Antibody design against a Citrobacter LuxR-type regulator

A lysine projects from a helix of the target, a LuxR C-terminal-related transcriptional regulator from Citrobacter, and meets aspartates on the light chain of the starting antibody Fv. All structures and binding effects described here are predicted by computation, and none has been measured.

Target sequence: MISDSDSVCNFCTQRYFSPQQYNILVRMFNGQTVNDIARKLMLSKSTVYSHKYNFMNRYKLKTTYELYLFWMLLDKCICEKC

Starting design: VH: QVQLLQGGAGLLKPSETLSLTCAVYGGSLSSYSWSWIRQPPGKGLEWIGEIGPGGDTIYNPSLESRISISVDTSKNQVFLRVRFVTAADTAVYFCSGRKFKDGSYEILDIWGQGTMVTVSS VL: DIVMTQSPLSLPVTPGEPASISCRSSQSLVVEDGDNMLVWYLQKPGQAPHLLIYLGSKRASGVPGRFSGSGSGTDFTLKISRVEVEDVGVYYCMQEYMWPLTFGQGTKLEIK

Computed backbone of the complex, before any changes:
């Protein structure tokens, strides 16, 4: 379930994500497909995938599973610091 | 039919700021991603960056420190600024809009006619 | 950055004959739903580029049926089944897989 209150705790979010990257990844890991995300945010599939892949490249994450694990660690960081 | 009309300075001295405009007619800025692409005389195409419907910008890392892309929704215009220009920035500059239709794979892709920018050496 | 490599860079053809242009990427352009994030543009003399093919194989609106795109992963081909004089110009592939978006060097199609 996506919650805007999670974005209020900015410590890890600001260090790792642009606001749009965060919005996309939150939706993705809450089960929305790339097509759903693109439709909701009025973005092309290229833009949605580019946000994901550029993030993965920046942090040397080779698979979506590695991105998911990285996300879980950051989500825990976000919660603990708030 | 959406049309793009480009404007801005064509001749610059080194270190000046390049400012280009792309006026959008027959459509809304909010429906498109807007890109700037340049082409040095007789050479290939280089993507400069883009601005999405929500205002997020992405820039080519090779230029990132010197460029900004912005929009003015009240004037229906897209802007490019390139700071500290050199002769290497001499090129034709294109603005381009791209729209992806929901529920369809059809892509609308529109380009301005280009603005020649020359930076004296 | 993803490097896009086109061949040939110059392509003289006789009107009515087929033409084929190759584009190779330095990494796979396939995304998770199976789409290939590659487009083809034509830049006619004195004009801005215009879109021919998107997602590797889909023709843009208004593009004649003689143009077709194929390929997957790292290897892509644009074919013109019967070249017409109006097809003269420079053809570019561009990847949309990730930023920065990058173009091939261009293939100049000329009438010989």
């Amino acid at each position: 379930m996506i919650s805007d209150s999670d974005s209020v705790c900015n410590f890890c979010t600001q260090r790792y994500f642009s606001p749009q990257q965060y919005n996309i990844l939150v939706r993705m890991f809450n089960g929305q497909t790339v097509n759903d995300i693109a439709r909701k945010l009025m973005l092309s599939k290229s833009t949605v995938y580019s946000h994901k892949y550029n993030f993965m490249n920046r942090y040397k994450l080779k698979t979506t599973y590695e991105l998911y694990l990285f996300w879980m660690l950051l989500d825990k960081c976000i919660c603990e610091k708030c | 039919q959406v049309q793009l009309l480009q404007g801005g300075a064509g001749l610059l001295k080194p270190s000046e700021t390049l400012s280009l405009t792309c006026a959008v007619y027959g459509g809304s800025l909010s429906s498109y991603s807007w890109s700037w692409i340049r082409q040095p005389p007789g050479k290939g195409l280089e993507w400069i960056g883009e601005i999405g419907p929500g205002g997020d910008t992405i820039y080519n890392p090779s230029l990132e420190s010197r460029i900004s892309i912005s929009v003015d929704t009240s004037k229906n215009q897209v802007f490019l600024r390139v700071r500290f220009v050199t002769a290497a920035d001499t090129a034709v500059y294109f603005c381009s809009g791209r729209k992806f239709k929901d529920g369809s794979y059809e892509i609308l892709d529109i380009w301005g006619q280009g603005t020649m920018v020359t930076v004296s050496s | 950055d993803i490097v896009m490599t086109q061949s040939p860079l110059s392509l003289p053809v006789t009107p009515g004959e087929p033409a084929s242009i190759s584009c190779r990427s330095s990494q796979s352009l396939v995304v998770e739903d199976g789409d290939n994030m590659l487009v083809w543009y034509l830049q006619k003399p004195g004009q801005a580029p215009h879109l021919l093919i998107y997602l590797g194989s889909k023709r843009a609106s208004g593009v004649p049926g003689r143009f077709s795109g194929s390929g997957s992963g790292t290897d892509f081909t644009l074919k013109i089944s019967r070249v017409e004089v109006e097809d003269v110009g420079v053809y570019y592939c561009m990847q949309e897989y990730m930023w920065p978006l990058t173009f091939g060097q261009g293939t100049k199609l000329e009438i010989k």

Numbering is sequential along each chain. Antibody residues are marked VH or VL, and unmarked residues belong to the target. The lysine is K45, and its partners are VL D33 and VL D35 in CDR-L1. CDR-L3 lies along the helix from S46 to N57, CDR-H3 sits by R39, S44 and K45, and CDR-H2 reaches Q20 and L43.

1. The first design is VH D102N/S104D with VL Y97L. VH D102 forms a salt bridge with R39, VH S104 has no stable partner, and VL Y97 rests on Y53. It comes out ahead of the start in the prediction and becomes the running best. The R39 bridge goes, VH D104 grazes K45, and the leucine keeps Y53 while adding a backbone hydrogen bond to S50. A better-seated CDR-L3 may contribute.

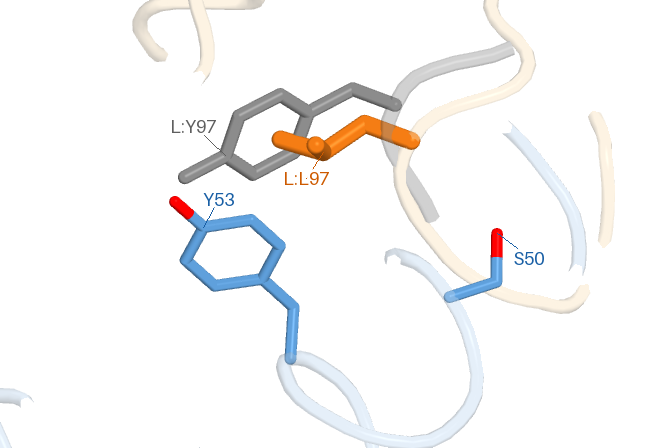
VL Y97L beside S50 and Y53, with the old side chain gray, the new one orange and target residues blue. These views use one predicted model apiece and draw its polar contacts as dashes; the text counts only contacts that most of the models share.

2. Next is VH I58F/D104S with VL E32Q/D35E. The old VH residues graze H51 and K45, VL E32 bonds to K52 and Y53, and VL D35 pairs with K45. The predicted effect is strongly negative. The phenylalanine meets H51 and VL E35 still reaches K45, but the K52 salt bridge disappears and VL M98 leaves N54 and N57. Losing the charge opposite K52 is a plausible cause.

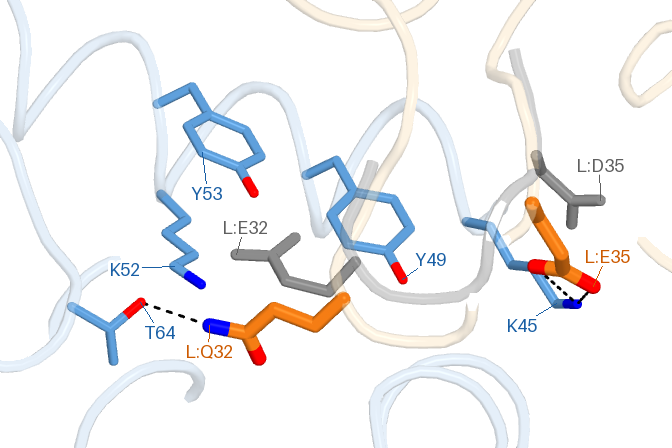
VL E32Q/D35E with K45, K52, Y53 and T64.

3. VH D56S/F100Y with VL L101R replaces an aspartate hydrogen-bonded to Q20, a phenylalanine against S44, and a leucine with no lasting contact. The combination is predicted to stabilize the complex and becomes the running best. Although the Q20 bond is lost, the tyrosine stays on S44, the arginine hydrogen-bonds to S50, and VH D104 pairs with K45. Arginine probably offers reach and hydrogen-bond donors that leucine lacks.

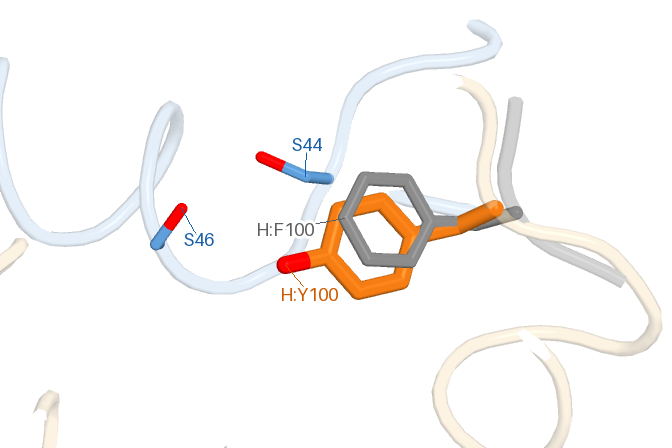
VH F100Y near S44 and S46.

4. In VH G52D/N102D with VL E96Q, neither old VH residue has a steady partner, and VL E96 makes a backbone hydrogen bond to S50. The predicted effect is neutral, so the running best stays. VH D52 bonds to Q20 and touches L43, while VH D104 loses its K45 bridge, perhaps an even trade. The S50 backbone bond survives with glutamine.

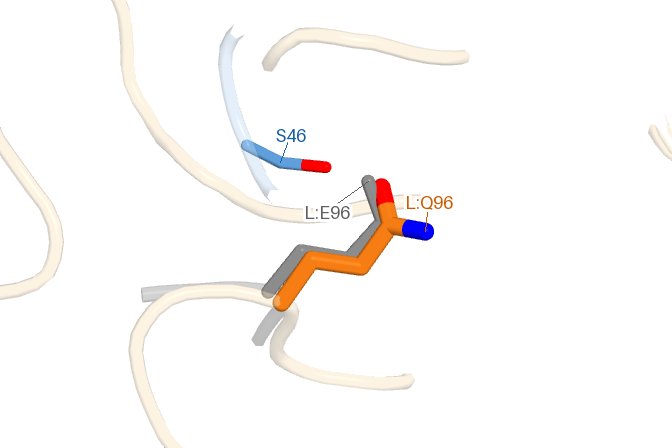
VL E96Q next to S46.

5. VH Y100M/D104I with VL E32D changes the ring on S44, an acid paired with K45, and the glutamate bonded to K52, Y53 and T64. These swaps are predicted to be harmless but are not kept. Methionine covers S44, isoleucine turns to N35 and R39, and the shorter acid preserves the glutamate's bonds. The salt bridge from VH 104 appears dispensable.

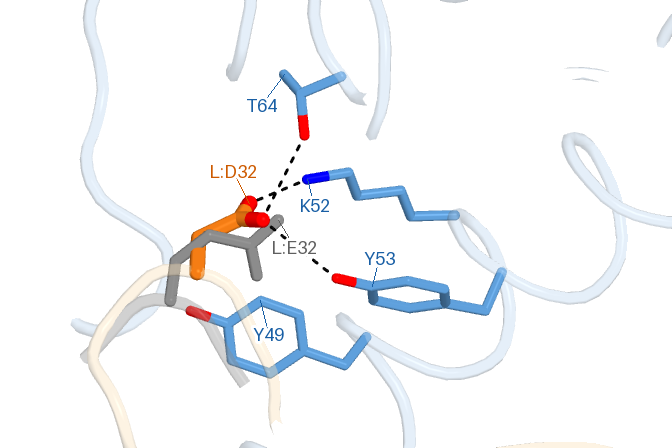
VL E32D among Y49, K52, Y53 and T64.

6. VH D104Q with VL E32L/E96N replaces the acids that contact K45, K52 and S50, respectively. This design is inferior to the running best by the score. The antibody docks differently, with glutamine on T33 and leucine against N23, V26 and R27. Removing so much negative charge may weaken its preference for the lysine-bearing face.

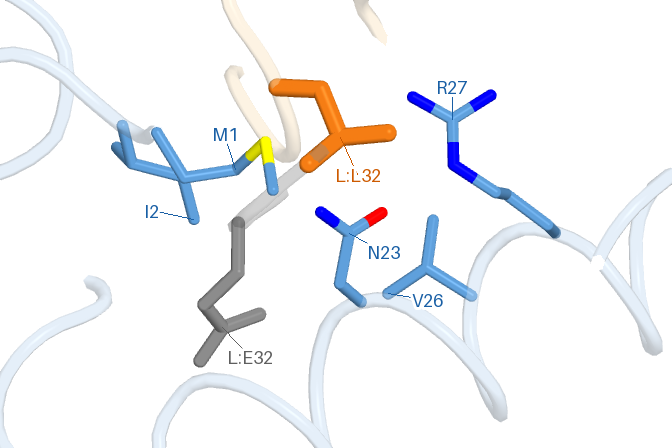
VL E32L near N23, V26 and R27, with the old binder laid onto the new pose.

7. The swaps are VH S31R and VL W99F/R101H. The serine skims M42, the tryptophan covers T47, S50, H51 and N54, and the arginine bonds to S50. The design comes out behind in the prediction. VH R31 leans on M42, but phenylalanine misses T47 and histidine only brushes S50. The shorter histidine's lost hydrogen bond could explain the decline.

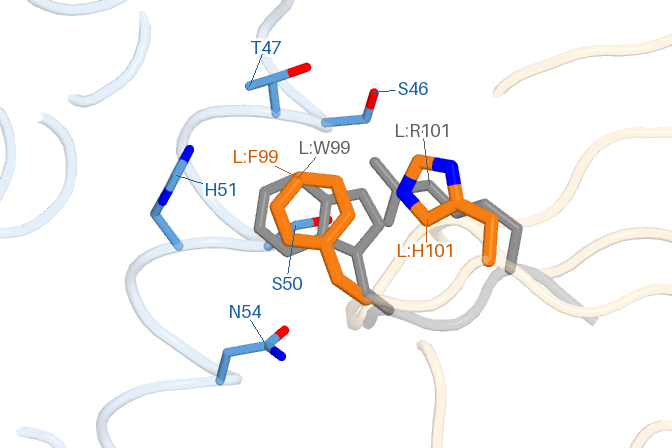
VL W99F/R101H facing T47, S50, H51 and N54.

8. VH D104N with VL V30W/D35G alters two aspartates paired with K45 and a valine at the edge of Y53. The set is predicted to be harmful. Asparagine bonds to the K45 backbone, tryptophan stays peripheral, glycine loses contact, and VL E32 lets go of T64. Since design 5 tolerates a neutral VH 104, losing VL D35 is the likelier cost at K45.

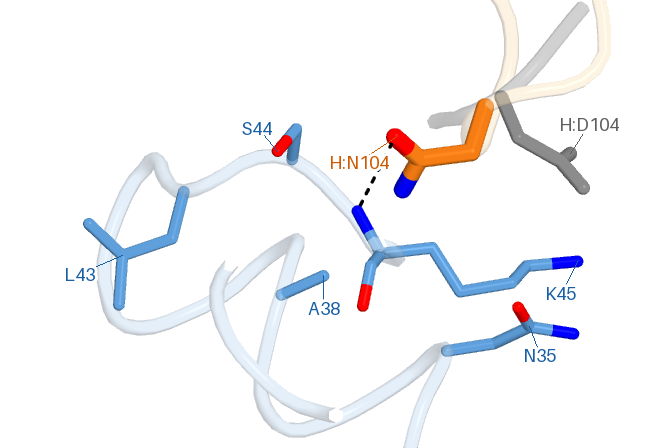
VH D104N beside L43, S44 and K45.

9. This design carries VH S31G/Y100L and VL L97K/R101G. The old VH residues meet M42, lightly, and S44; both VL residues bond to S50, and the leucine also touches Y53. It falls far behind in the prediction. Lysine retains the contacts at VL 97, but VH L100 and VL G101 disengage and VH D104 leaves K45. The smaller side chains probably leave the interface underfilled.

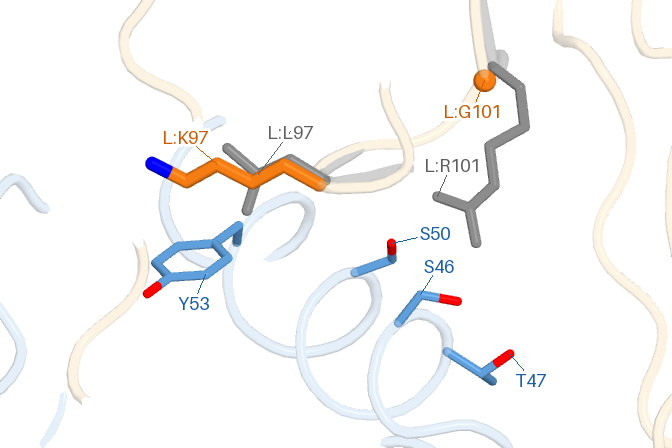
VL L97K/R101G with S46, T47, S50 and Y53.

10. VH Y100Q/D104E with VL D33I/L97V exchanges the ring on S44, two acids on K45, and the leucine on S50 and Y53. The predicted effect is negative. Glutamine finds the K45 backbone and valine keeps the leucine's contacts, but both replaced K45 bridges vanish and VL E32 moves from K52, Y53 and T64 to Y49. Disrupted charge pairing in CDR-L1 is the likely reason.

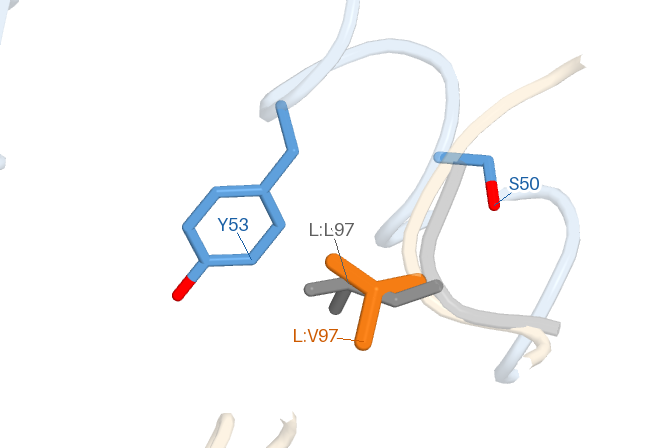
VL L97V against S50 and Y53.

11. In VH S56H with VL V31Y/L97I, the old serine grazes Q20, the valine lies on Y49 and Y53, and the leucine meets S50 and Y53. The swaps are predicted to destabilize the complex greatly. All keep their partners, though VL E32 loses its Y53 bond. The contacts do not explain so large a drop; crowding by the new tyrosine is one possibility.

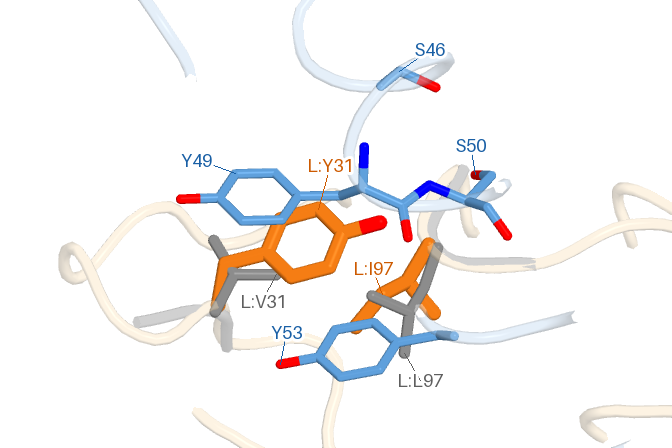
VL V31Y/L97I alongside Y49, S50 and Y53.

12. VL E32V/D35E/W99Y/R101S changes the acids on K52 and K45, the tryptophan spanning T47 to N54, and the arginine bonded to S50. By the score, the result is far inferior. Valine touches Y49 instead of K52, tyrosine misses T47, and serine makes no stable contact, while VL E35 holds K45. The lost K52 and S50 bonds are the likely costs, although the longer acid may also fit poorly.

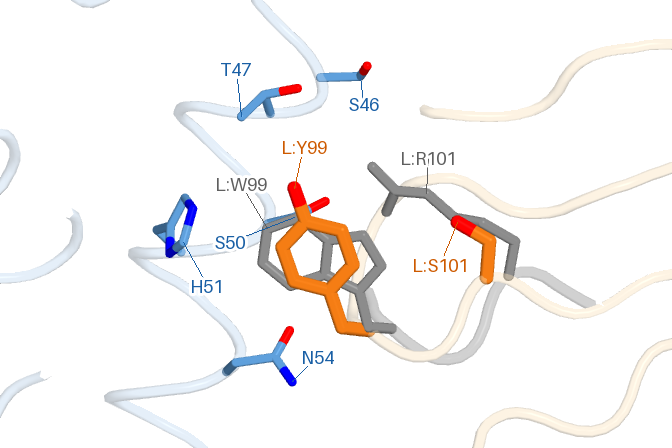
VL W99Y/R101S near T47, S50, H51 and N54.

13. VH D104E with VL E96D/L97Y modifies a K45 partner and the residues with backbone bonds to S50, of which the leucine also touches Y53. The prediction puts it level with the running best, which stays. VH E104 trades the salt bridge for a bond to the K45 backbone, and the S50 bonds persist, presumably because they depend little on side chains.

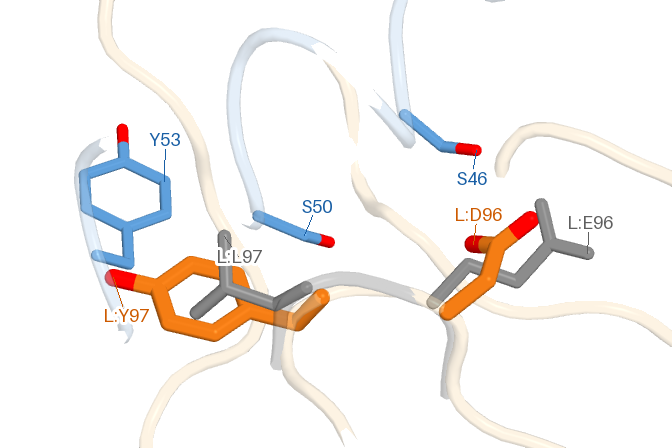
VL E96D/L97Y with S46, S50 and Y53.

14. VH S31K/Y100R with VL R101F replaces light contact with M42, the ring on S44, and a hydrogen bond to S50. Together they are predicted to be harmful. Lysine finds no partner, VH R100 lies close to R39, and VH D104 switches from K45 to R39. Phenylalanine touches S50 without bonding. Both that lost bond and repulsion between the arginines may count.

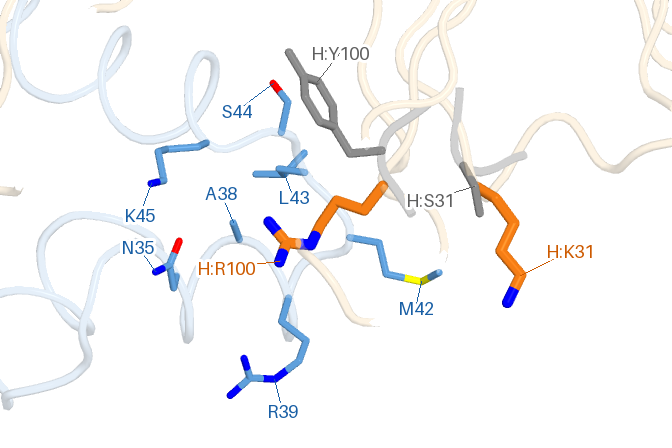
VH S31K/Y100R around A38, R39, M42 and L43.

15. VH D104F with VL D33W/D35Y puts aromatic rings in place of the aspartates paired with K45. The predicted effect is large and negative. No reliable docking emerges, so new contacts cannot be assigned. Bulky neutral rings probably cannot replace the carboxylates around this lysine.

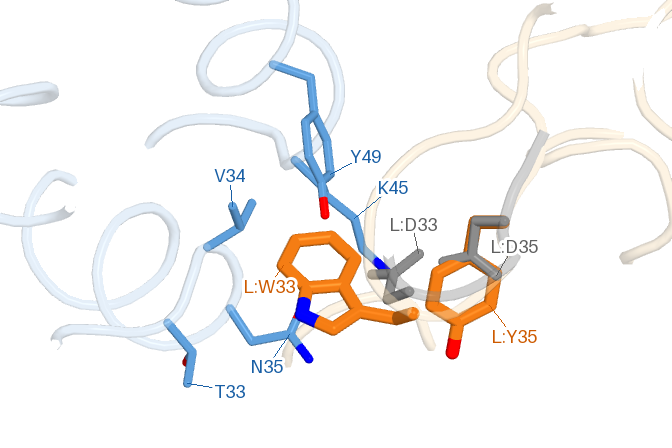
VL D33W/D35Y near N35, K45 and Y49, with the variant laid onto the earlier pose.

16. VH Y100F with VL E96I/L97Y alters the ring on S44, the glutamate at S50, and the leucine on S50 and Y53. The design ties in the prediction and is not carried forward. Those contacts all remain and isoleucine adds S46, while VH D104 loses its salt bridge and VL E32 its T64 bond. Neither the VH 100 hydroxyl nor the VL 96 charge seems essential.

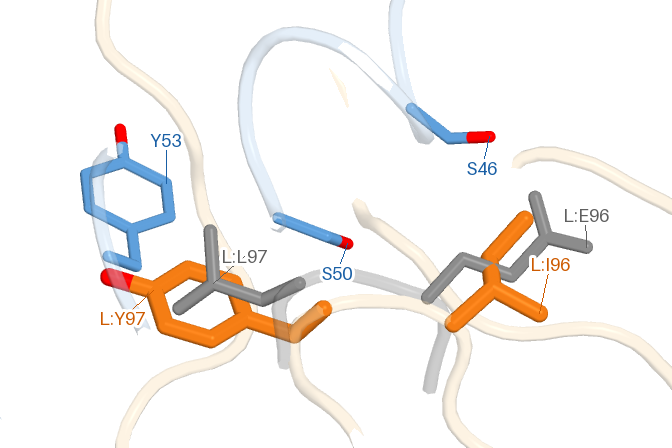
VL E96I/L97Y beside S46, S50 and Y53.

17. In VH G52D/G54S/I58V with VL W99F, the old VH residues have no stable contacts, and the tryptophan covers T47, S50, H51 and N54. The design is superior by the score and becomes the running best. VH D52 and VH S54 hydrogen-bond to Q20, and the aspartate also touches L43. Phenylalanine gives up T47, which VL R101 picks up. The polar network around the Q20 amide probably helps, though no swap is tested alone.

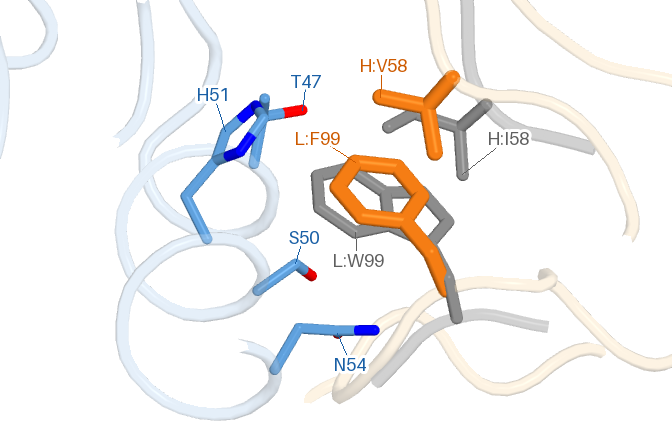
VL W99F and VH I58V with T47, S50, H51 and N54.

18. VH D52H with VL E32W/F99N replaces the acid on Q20 and L43, the acid bonded to K52, Y53 and T64, and the ring on S50, H51 and N54. It comes out far behind in the prediction, and its placement is too uncertain to read contacts from. Disturbing several separate anchors at once is the probable cause.

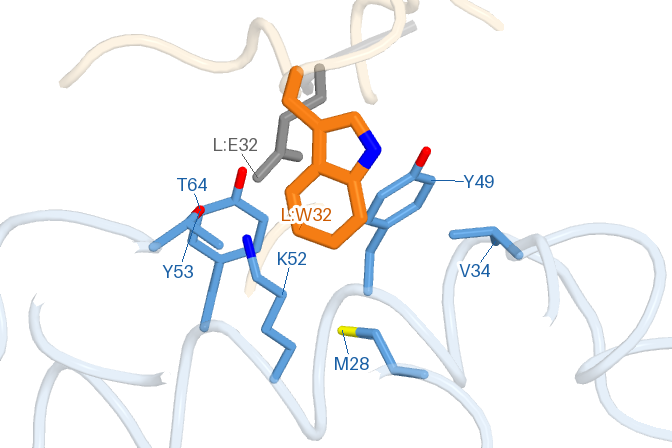
VL E32W by Y49, K52, Y53 and T64.

Design 17 is the overall best, far ahead of the start in the prediction and with a confidently modelled interface. It accumulates VH G52D/G54S/D56S/I58V/F100Y/D102N/S104D and VL Y97L/W99F/L101R.

Final design: VH: QVQLLQGGAGLLKPSETLSLTCAVYGGSLSSYSWSWIRQPPGKGLEWIGEIDPSGSTVYNPSLESRISISVDTSKNQVFLRVRFVTAADTAVYFCSGRKYKNGDYEILDIWGQGTMVTVSS VL: DIVMTQSPLSLPVTPGEPASISCRSSQSLVVEDGDNMLVWYLQKPGQAPHLLIYLGSKRASGVPGRFSGSGSGTDFTLKISRVEVEDVGVYYCMQELMFPRTFGQGTKLEIK

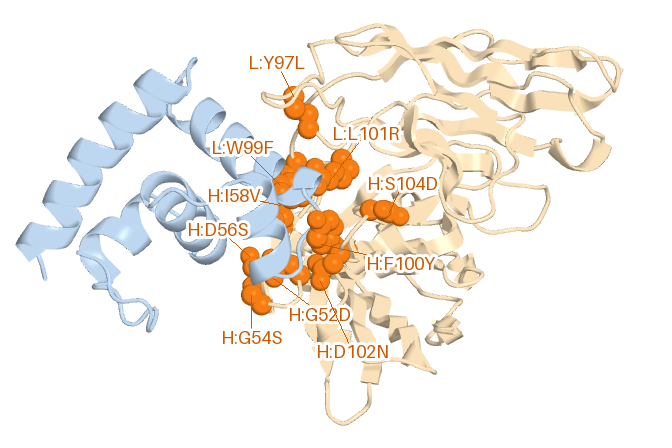
The final complex, with the target pale blue, the binder pale orange and side chains that differ from the start as orange spheres.

Because the swaps come in groups, preferences at single positions are inferences. Most consistently, the predictions favor an acidic CDR-L1: aspartates at VL 33 and VL 35 for K45, and glutamate or aspartate at VL 32 for K52. Along the same helix, they favor arginine at VL 101 to bond with S50 and T47, phenylalanine or tryptophan at VL 99 over H51 and N54, and a compact valine at VL 31. Near Q20 they favor small polar side chains at VH 52, VH 54 and VH 56, and against S44, tyrosine, phenylalanine or methionine at VH 100.

VH 104, VL 96 and VL 97 each accept varied side chains. The predictions argue against neutralizing the CDR-L1 acids, loading that loop with large rings, shortening VL R101, or placing a positive charge beside R39.